Substitutions in a minibinder against a bacterial dehydratase

Target, bacterial 3-hydroxyacyl-[acyl-carrier-protein] dehydratase: MNWDKEKIKSILPHREPFLFIDEVIEIDGTKKVVAIKNIKDNESFFEGHFPGKPIMPGVLIIEAMAQASIILYYICKPEIAKSHPNYYLGKIKAEFLSPVLPGDKLILETNNVKIIDEAGVVDALAKVGNRIIAKANFVLGIKKSE

Starting design, a 75-residue minibinder: GIELEPYDDYVEVRWPDGSIQTFNLDDAVEVEVIRNGKKTTFYWWPFEYKDKYYFLVLKIDEDGEKRASLILLSN

Predicted starting complex, target first:
Amino acid sequence: MNWDKEKIKSILPHREPFLFIDEVIEIDGTKKVVAIKNIKDNESFFEGHFPGKPIMPGVLIIEAMAQASIILYYICKPEIAKSHPNYYLGKIKAEFLSPVLPGDKLILETNNVKIIDEAGVVDALAKVGNRIIAKANFVLGIKKSE
Amino acid sequence: GIELEPYDDYVEVRWPDGSIQTFNLDDAVEVEVIRNGKKTTFYWWPFEYKDKYYFLVLKIDEDGEKRASLILLSN
């Protein structure tokens, strides 16, 4: 079952231009969520990065992974997620292996290492086709809105 | 234009209109990146200024050299 952007916006607090998830294409129980961001030719983040050689900034690839991990959290803890809690990123460990270019379909795979009410540990993988772009491990913190 | 100045505990953004914003490392998202066996530390801050959204990024390479950059997110 695929989620469109309206469903994604009902879960994620992020909005354009800070929303980096276009579609959810796979949900495997509570173990994995796979999402997509289509990288347009005219994305603003290509200006200045780099003139004549457009490459998606690594920080934005990590941000996209983090947003996909919130969707994974929702699958695991729907009652808490529906209350629209505050999400925080702890320290992130990442490895960048290949660039993301204009026109790429960025695939964001998020795997549940451990998710509880107040925190999640997620392993994430970014791909374009079969090419591994990036790997990350991070902690997602969850604080109820009160 | 826009001037970016990293200090020990913060990054300063100086806008063309003369206004100054300060971004403390304690408030940043900290990212450790391994590339070809080398570790680089990044700090970043998403923020809004005059109805535009930005990522301020501080890169600290393995030699401790700091480089700040600003990424505009626009509609």

The site combines a strand edge with a largely hydrophobic surface. Binder strand 4 pairs with the target backbone at Ile92 and Ala94, while binder strands 5 to 7 cover the target loop around Phe18 and the helical residues around Phe45 and Val59.

All structures and outcomes come from computational prediction, and none is measured in an assay. Each candidate carries substitutions in the template, the best binder up to that point.

The first candidate changes Phe55 to Leu in strand 6, where the ring lies against target Phe18, Val59, Leu60 and Glu63. Introduced into the binder, the substitution lowers predicted affinity. No reliable binding arrangement emerges, so the new contacts are unknown, but leucine may be too small to span this patch.

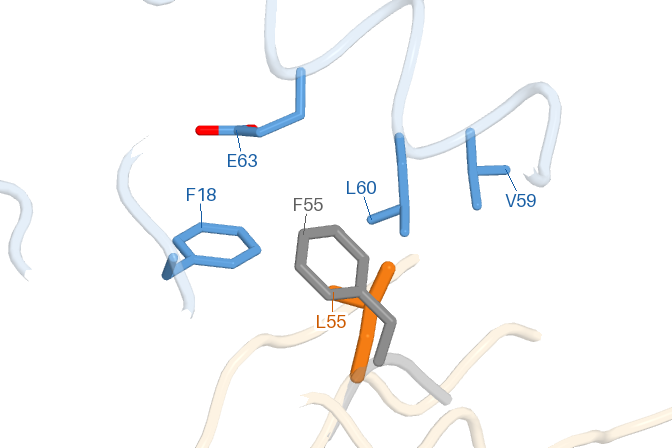
Phe55 to Leu, with the old side chain in gray, the new one in orange and target Phe18, Val59, Leu60 and Glu63 in blue. Here and below, any dashes link polar atoms that lie close in one sampled model; the text counts only contacts that most of the models share.

Ser69 to Arg and Leu72 to Phe both fall in strand 7. Ser69 has no stable target contact, and the Leu72 backbone hydrogen-bonds to target Ser44. With these substitutions, predicted affinity rises sharply, and the candidate becomes the template. Arg69 reaches target His49, lying against it and forming a hydrogen bond, while Phe72 keeps the backbone bond and adds packing against target Ser44. Binder Tyr53 and Phe55 also pick up target Phe18 and Phe20, respectively. The larger side chains probably extend the interface, though their contributions cannot be separated here.

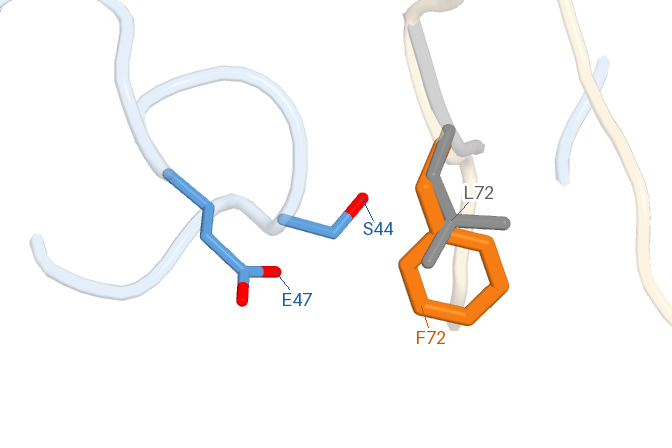
Leu72 to Phe beside target Ser44 and Glu47.

Arg35 to Glu alters a strand 4 residue with no regular partner, while Leu73 to Pro alters a strand 7 residue touching target Pro17, Phe18, Phe20 and Phe45. The binder with both is predicted to be a far weaker hit than the template. Glu35 only grazes target Phe96, and Pro73 retains just target Pro17 and Phe18. Proline covers less surface and lacks the backbone NH that strands use for pairing, making it a plausible cause, although the charge reversal may contribute.

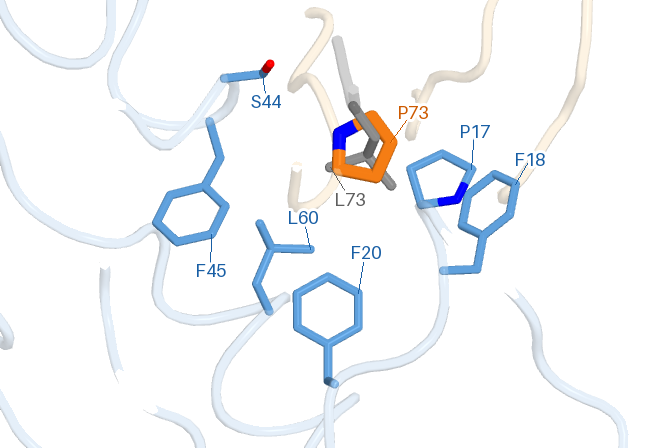
Leu73 to Pro among target Pro17, Phe18, Phe20 and Phe45.

The next candidate combines Glu30 to Lys with Pro46 to Leu. Glu30, in strand 4, forms a salt bridge with target Lys91 and pairs with the backbone of target Ile92; Pro46, in strand 5, rests on target Phe18. In the prediction, this variant seems to bind far less strongly than the template. Its placement is uncertain. Repulsion between the lysines is a reasonable explanation, as is crowding by the larger Leu46.

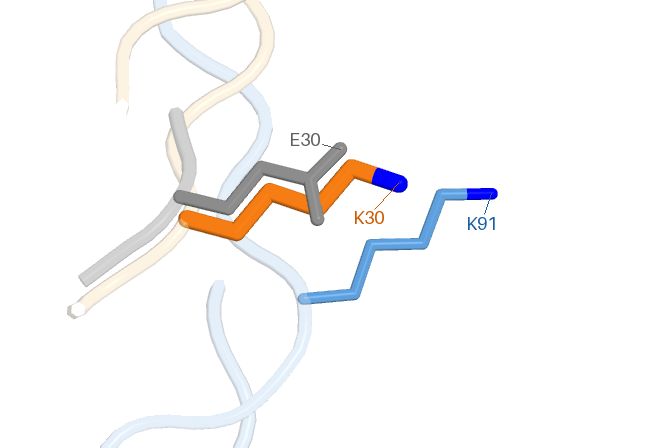
Glu30 to Lys next to target Lys91.

Glu32 to Asp and Arg35 to Phe both lie in strand 4, where Glu32 makes backbone hydrogen bonds with target Ile92 and Ala94 and Arg35 has no persistent contact. The pair yields a binder expected to grip the target less firmly than the template. Asp32 keeps the backbone bonds and gains a salt bridge with target Lys91, while Phe35 scarcely reaches target Phe96. These contacts do not explain the decline.

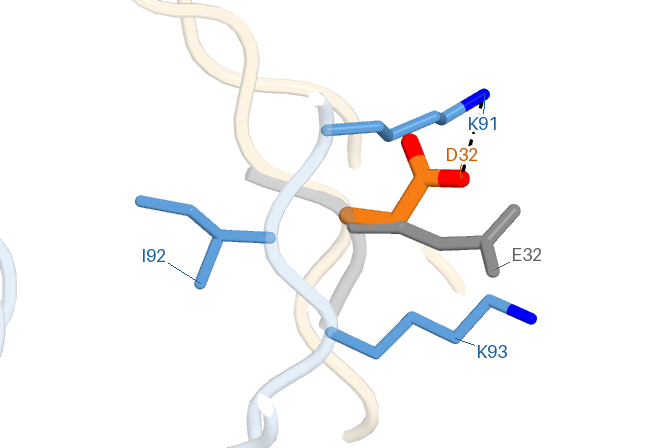
Glu32 to Asp alongside target Lys91, Ile92 and Lys93.

The Arg69 to Glu variant is built from the template by replacing the side chain bonded to target His49. It is predicted to be much the weaker binder. Glu69 loses the hydrogen bond and hardly meets the histidine, and binder Phe55 loses target Phe20. This isolated substitution shows that position 69 matters, probably because arginine offers reach, positive charge and hydrogen-bond donors that glutamate lacks.

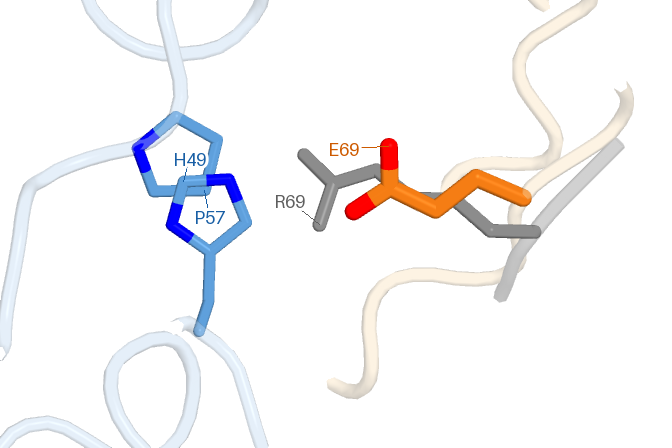
Arg69 to Glu near target His49 and Pro57.

Val31 to Ala shortens a strand 4 side chain that sits against target Ile92. Introduced alone, it improves predicted affinity and is carried forward. Ala31 still touches the isoleucine, and contacts appear elsewhere: binder Ile34 pairs with the backbone of target Phe96, binder Phe42 meets target Val59, and binder Trp44 hydrogen-bonds to target Glu63. The smaller residue may let the sheet settle closer to the target.

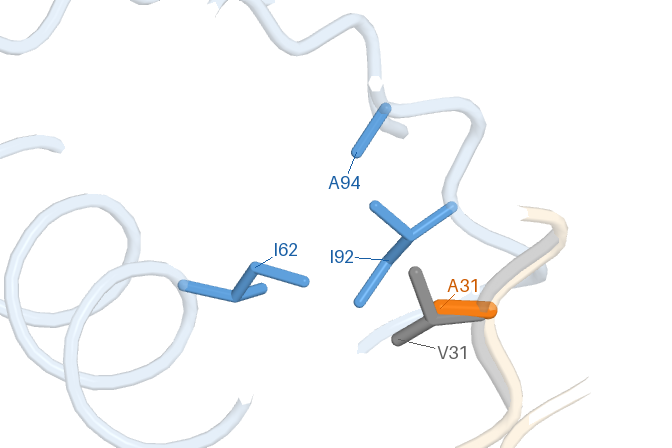
Val31 to Ala with target Ile62, Ile92 and Ala94.

Trp44 to Arg replaces the strand 5 indole that covers target Val59, Ile62 and Ile92 and bonds to target Glu63. Through this substitution, computed affinity falls steeply. Arg44 keeps only the contact with target Val59 and forms no salt bridge with the glutamate. The position appears to need a broad nonpolar ring, which a flexible, charged side chain cannot imitate.

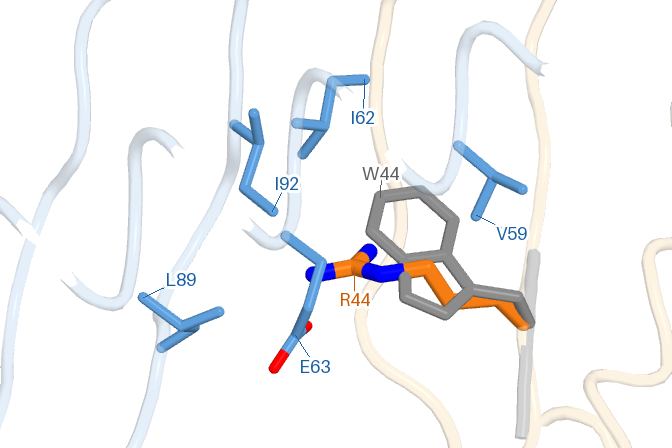
Trp44 to Arg among target Val59, Ile62, Glu63 and Ile92.

Val29 to Arg is paired with Glu32 to Tyr in strand 4. Val29 touches target Leu89, and Glu32 pairs with the target backbone. The resulting binder is predicted to be a hit comparable to the template, which is retained. Arg29 forms a salt bridge with target Glu63, and Tyr32 hydrogen-bonds to target Lys91 while preserving the strand pairing. These gains may be offset by the cost of removing water from polar groups, or by binder Ile71 losing target Leu60.

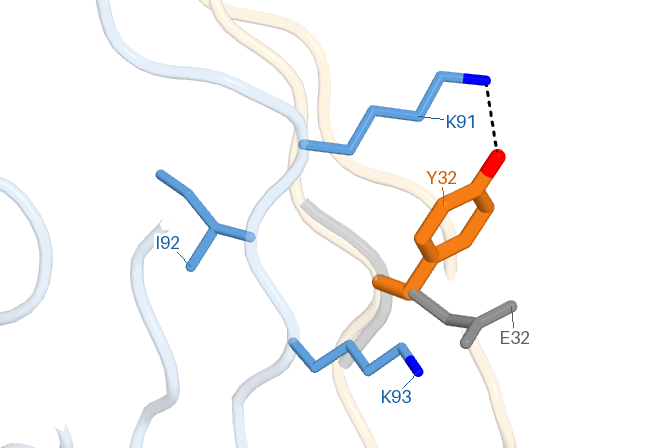
Glu32 to Tyr alongside target Lys91, Ile92 and Lys93.

Ile34 to Thr changes a strand 4 residue that lies against target Glu95 and makes backbone bonds with target Ala94 and Phe96. As modelled, the variant seems to bind more strongly than the template, and it takes over that role. Thr34 keeps the backbone bonds but gives up the glutamate contact, and binder Val29 eases away from target Leu89. No new contact accounts for the gain, though a smaller side chain that still favors a strand may fit more easily.

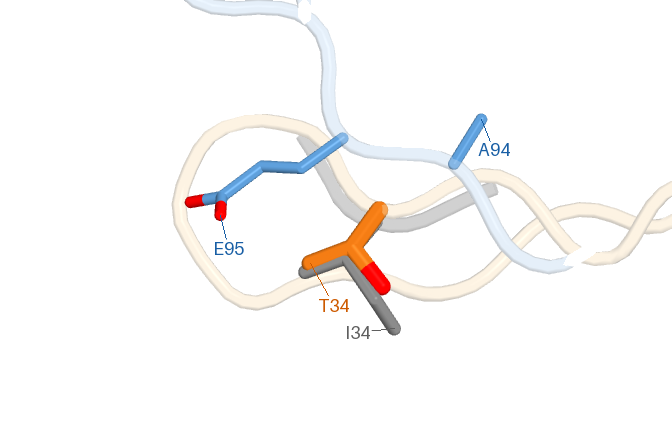
Ile34 to Thr beside target Ala94 and Glu95.

Thr34 to Val removes the hydroxyl from that backbone-paired residue, and Phe42 to His replaces a strand 5 ring touching target Val59. Together they yield a binder expected to grip about as firmly as the template, and neither is kept. Val34 preserves its backbone bonds and regains target Glu95, His42 only brushes target Val59, and binder Glu30 loses its backbone bond to target Ile92. Position 34 may not require a hydroxyl, although the substitutions could mask each other.

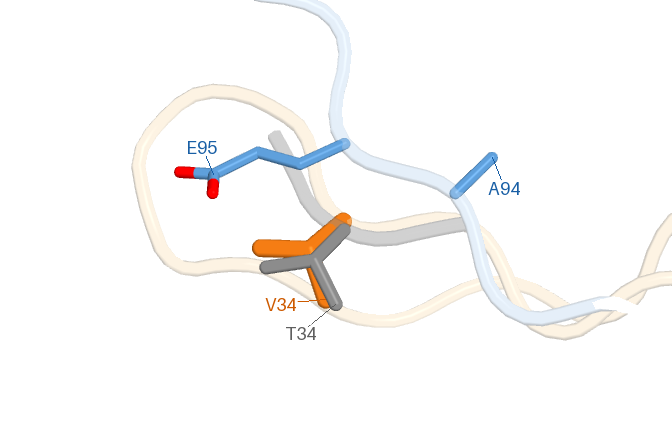
Thr34 to Val beside target Ala94 and Glu95.

Another variant is built with Ala31 to Gln and Phe72 to Tyr, at residues that contact target Ile92 and Ser44, respectively. It is by far the weaker binder in the prediction, and no dependable complex is obtained. Glutamine may crowd the space where alanine outperforms valine, but an effect of the tyrosine hydroxyl cannot be excluded.

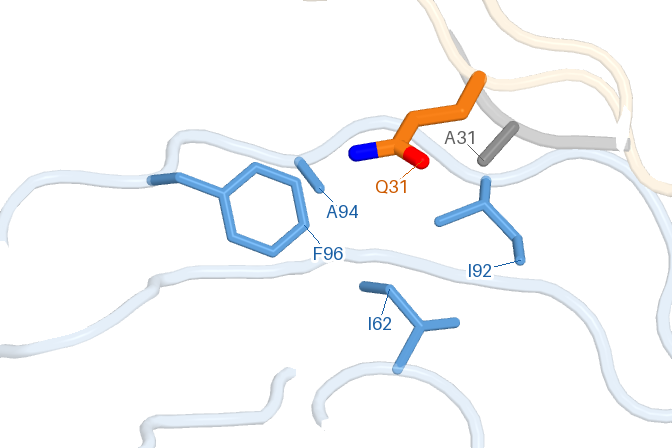
Ala31 to Gln with target Ile62, Ile92, Ala94 and Phe96.

Ala31 to Val and Arg69 to Ser restore starting residues at positions now touching target Ile92 and His49. Introduced together, they severely compromise predicted affinity. Val31 still meets the isoleucine, but Ser69 has no lasting contact. The contacts that binder positions 34, 42 and 44 gained with Ala31 all disappear, supporting the idea that bulk at position 31 holds the sheet away. Losing the histidine contact probably adds to the cost.

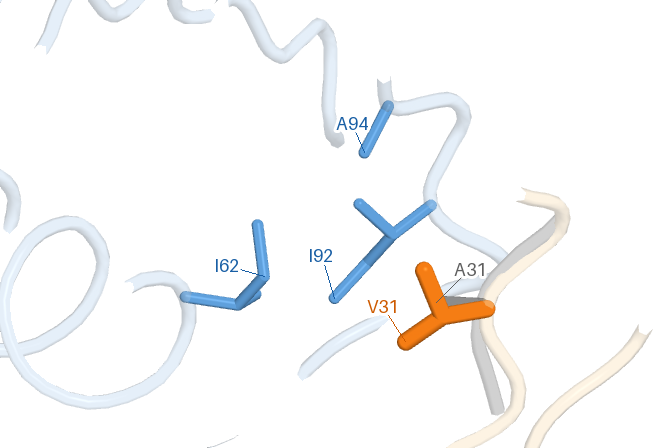
Ala31 to Val with target Ile62, Ile92 and Ala94.

Ser74 to Gly removes the side chain of a strand 7 residue whose backbone bonds to target Ser44. With this modification, computed affinity holds steady, and the template stays. Gly74 makes only marginal contact with target Pro17 and Ser44. Binder Phe72 gains a backbone bond to target Phe45 as binder Glu30 loses its bond to target Ile92, so the shifts may cancel.

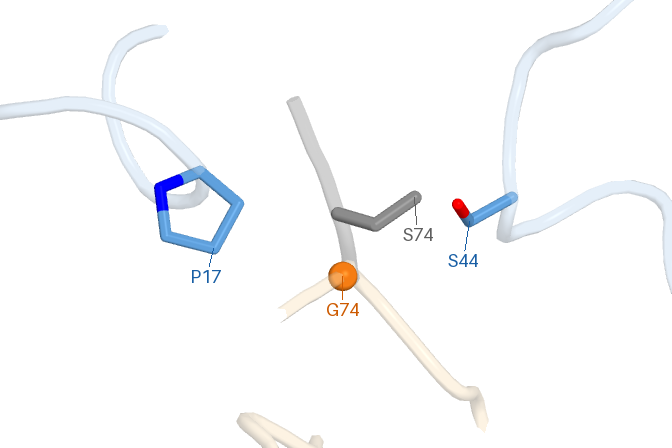
Ser74 to Gly near target Pro17 and Ser44.

Val33 to Arg is combined with Trp44 to Met. Val33, in strand 4, rests against target Phe96, while Trp44 engages target Val59, Ile62, Glu63 and Ile92. This binder is predicted to be a much weaker hit than the template and cannot be placed reliably on the target. Methionine lacks the indole's breadth and hydrogen-bond donor, which could explain the loss, though a charge beside target Phe96 may also be costly.

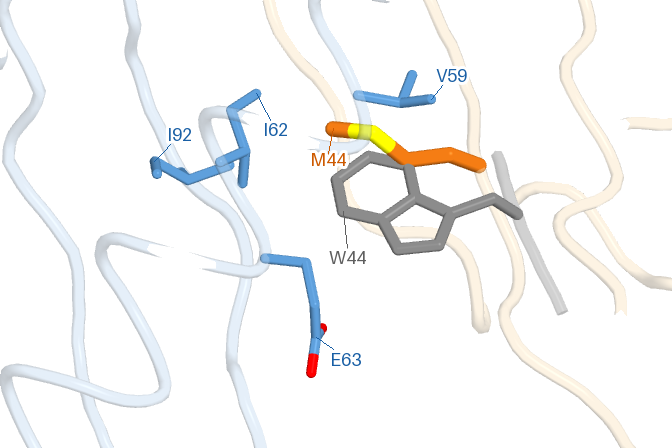
Trp44 to Met among target Val59, Ile62, Glu63 and Ile92.

Arg35 to Gln neutralizes a residue that only skims target Phe96. The modelled variant seems to bind about as strongly as the template and is not carried forward. Gln35 sits more fully against the ring, suggesting that this peripheral contact contributes little.

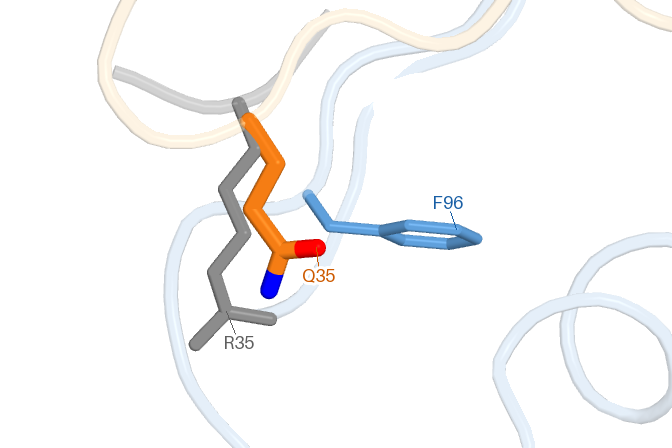
Arg35 to Gln next to target Phe96.

Val29 to Thr comes with Asp51 to Gly. Val29 now lightly touches target Leu89 and Ile92, and Asp51 lies in a binder loop with no consistent target contact. The pair yields a binder predicted to grip more firmly, which becomes the template. Thr29 remains marginal and Gly51 gains no partner. Elsewhere, the backbone bond to target Ser44 moves from binder Ser74 to Leu73, and Ser74 settles against target Pro17. The contacts offer no clear explanation, and neither substitution can be credited alone.

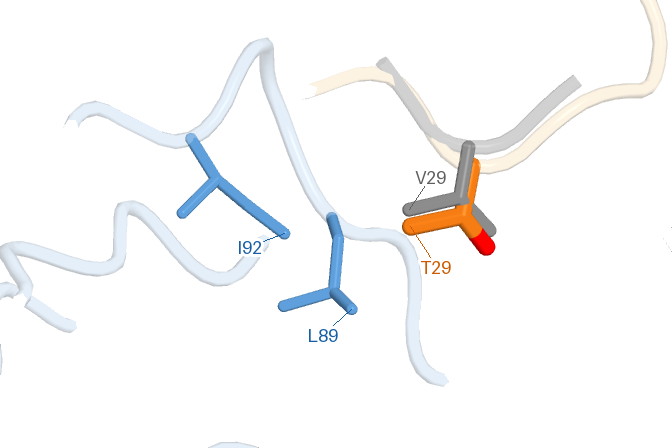
Val29 to Thr near target Leu89 and Ile92.

This candidate is the best overall. It carries Val29 to Thr, Val31 to Ala, Ile34 to Thr, Asp51 to Gly, Ser69 to Arg and Leu72 to Phe. Its interface is modelled with confidence, and its predicted binding is far stronger than that of the starting design.

Final design: GIELEPYDDYVEVRWPDGSIQTFNLDDATEAEVTRNGKKTTFYWWPFEYKGKYYFLVLKIDEDGEKRARLIFLSN

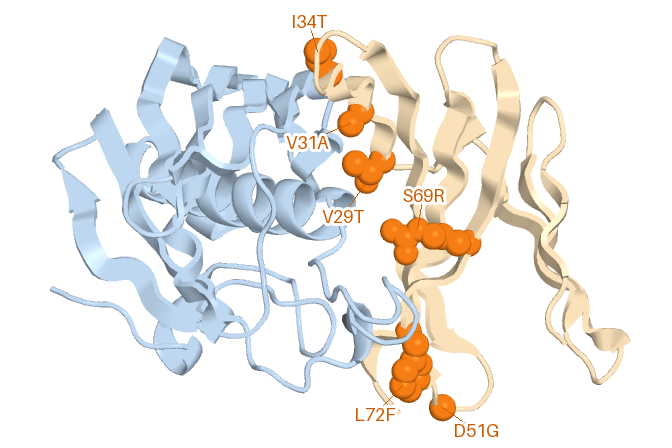
The final complex, with the target in pale blue, the binder in pale orange and the side chains that differ from the start as orange spheres.

The predictions favor a binder whose positions 30, 32 and 34 pair with the target backbone from Ile92 to Phe96. Along that binder strand, they prefer a small alanine at 31 and threonine over isoleucine at 34, with glutamate retained at 30 opposite target Lys91. Over the hydrophobic surface, they favor large aromatic residues, binder Trp44 and Phe55, accompanied by nonpolar side chains at 33, 46, 71 and 73. Arginine is preferred at binder position 69 to reach target His49, while the separate value of binder Phe72 is untested. Binder positions 35 and 74 tolerate glutamine and glycine, respectively.

The predictions disfavor added bulk at binder position 31, loss of the rings at 44 or 55, and an acidic residue at 69. On the weaker evidence of paired substitutions, they also argue against positive charge at 30 or 33, leucine at 46 and proline at 73. Candidates with added salt bridges show no predicted gain, so close fit and intact strand pairing appear to be the better guides for this target.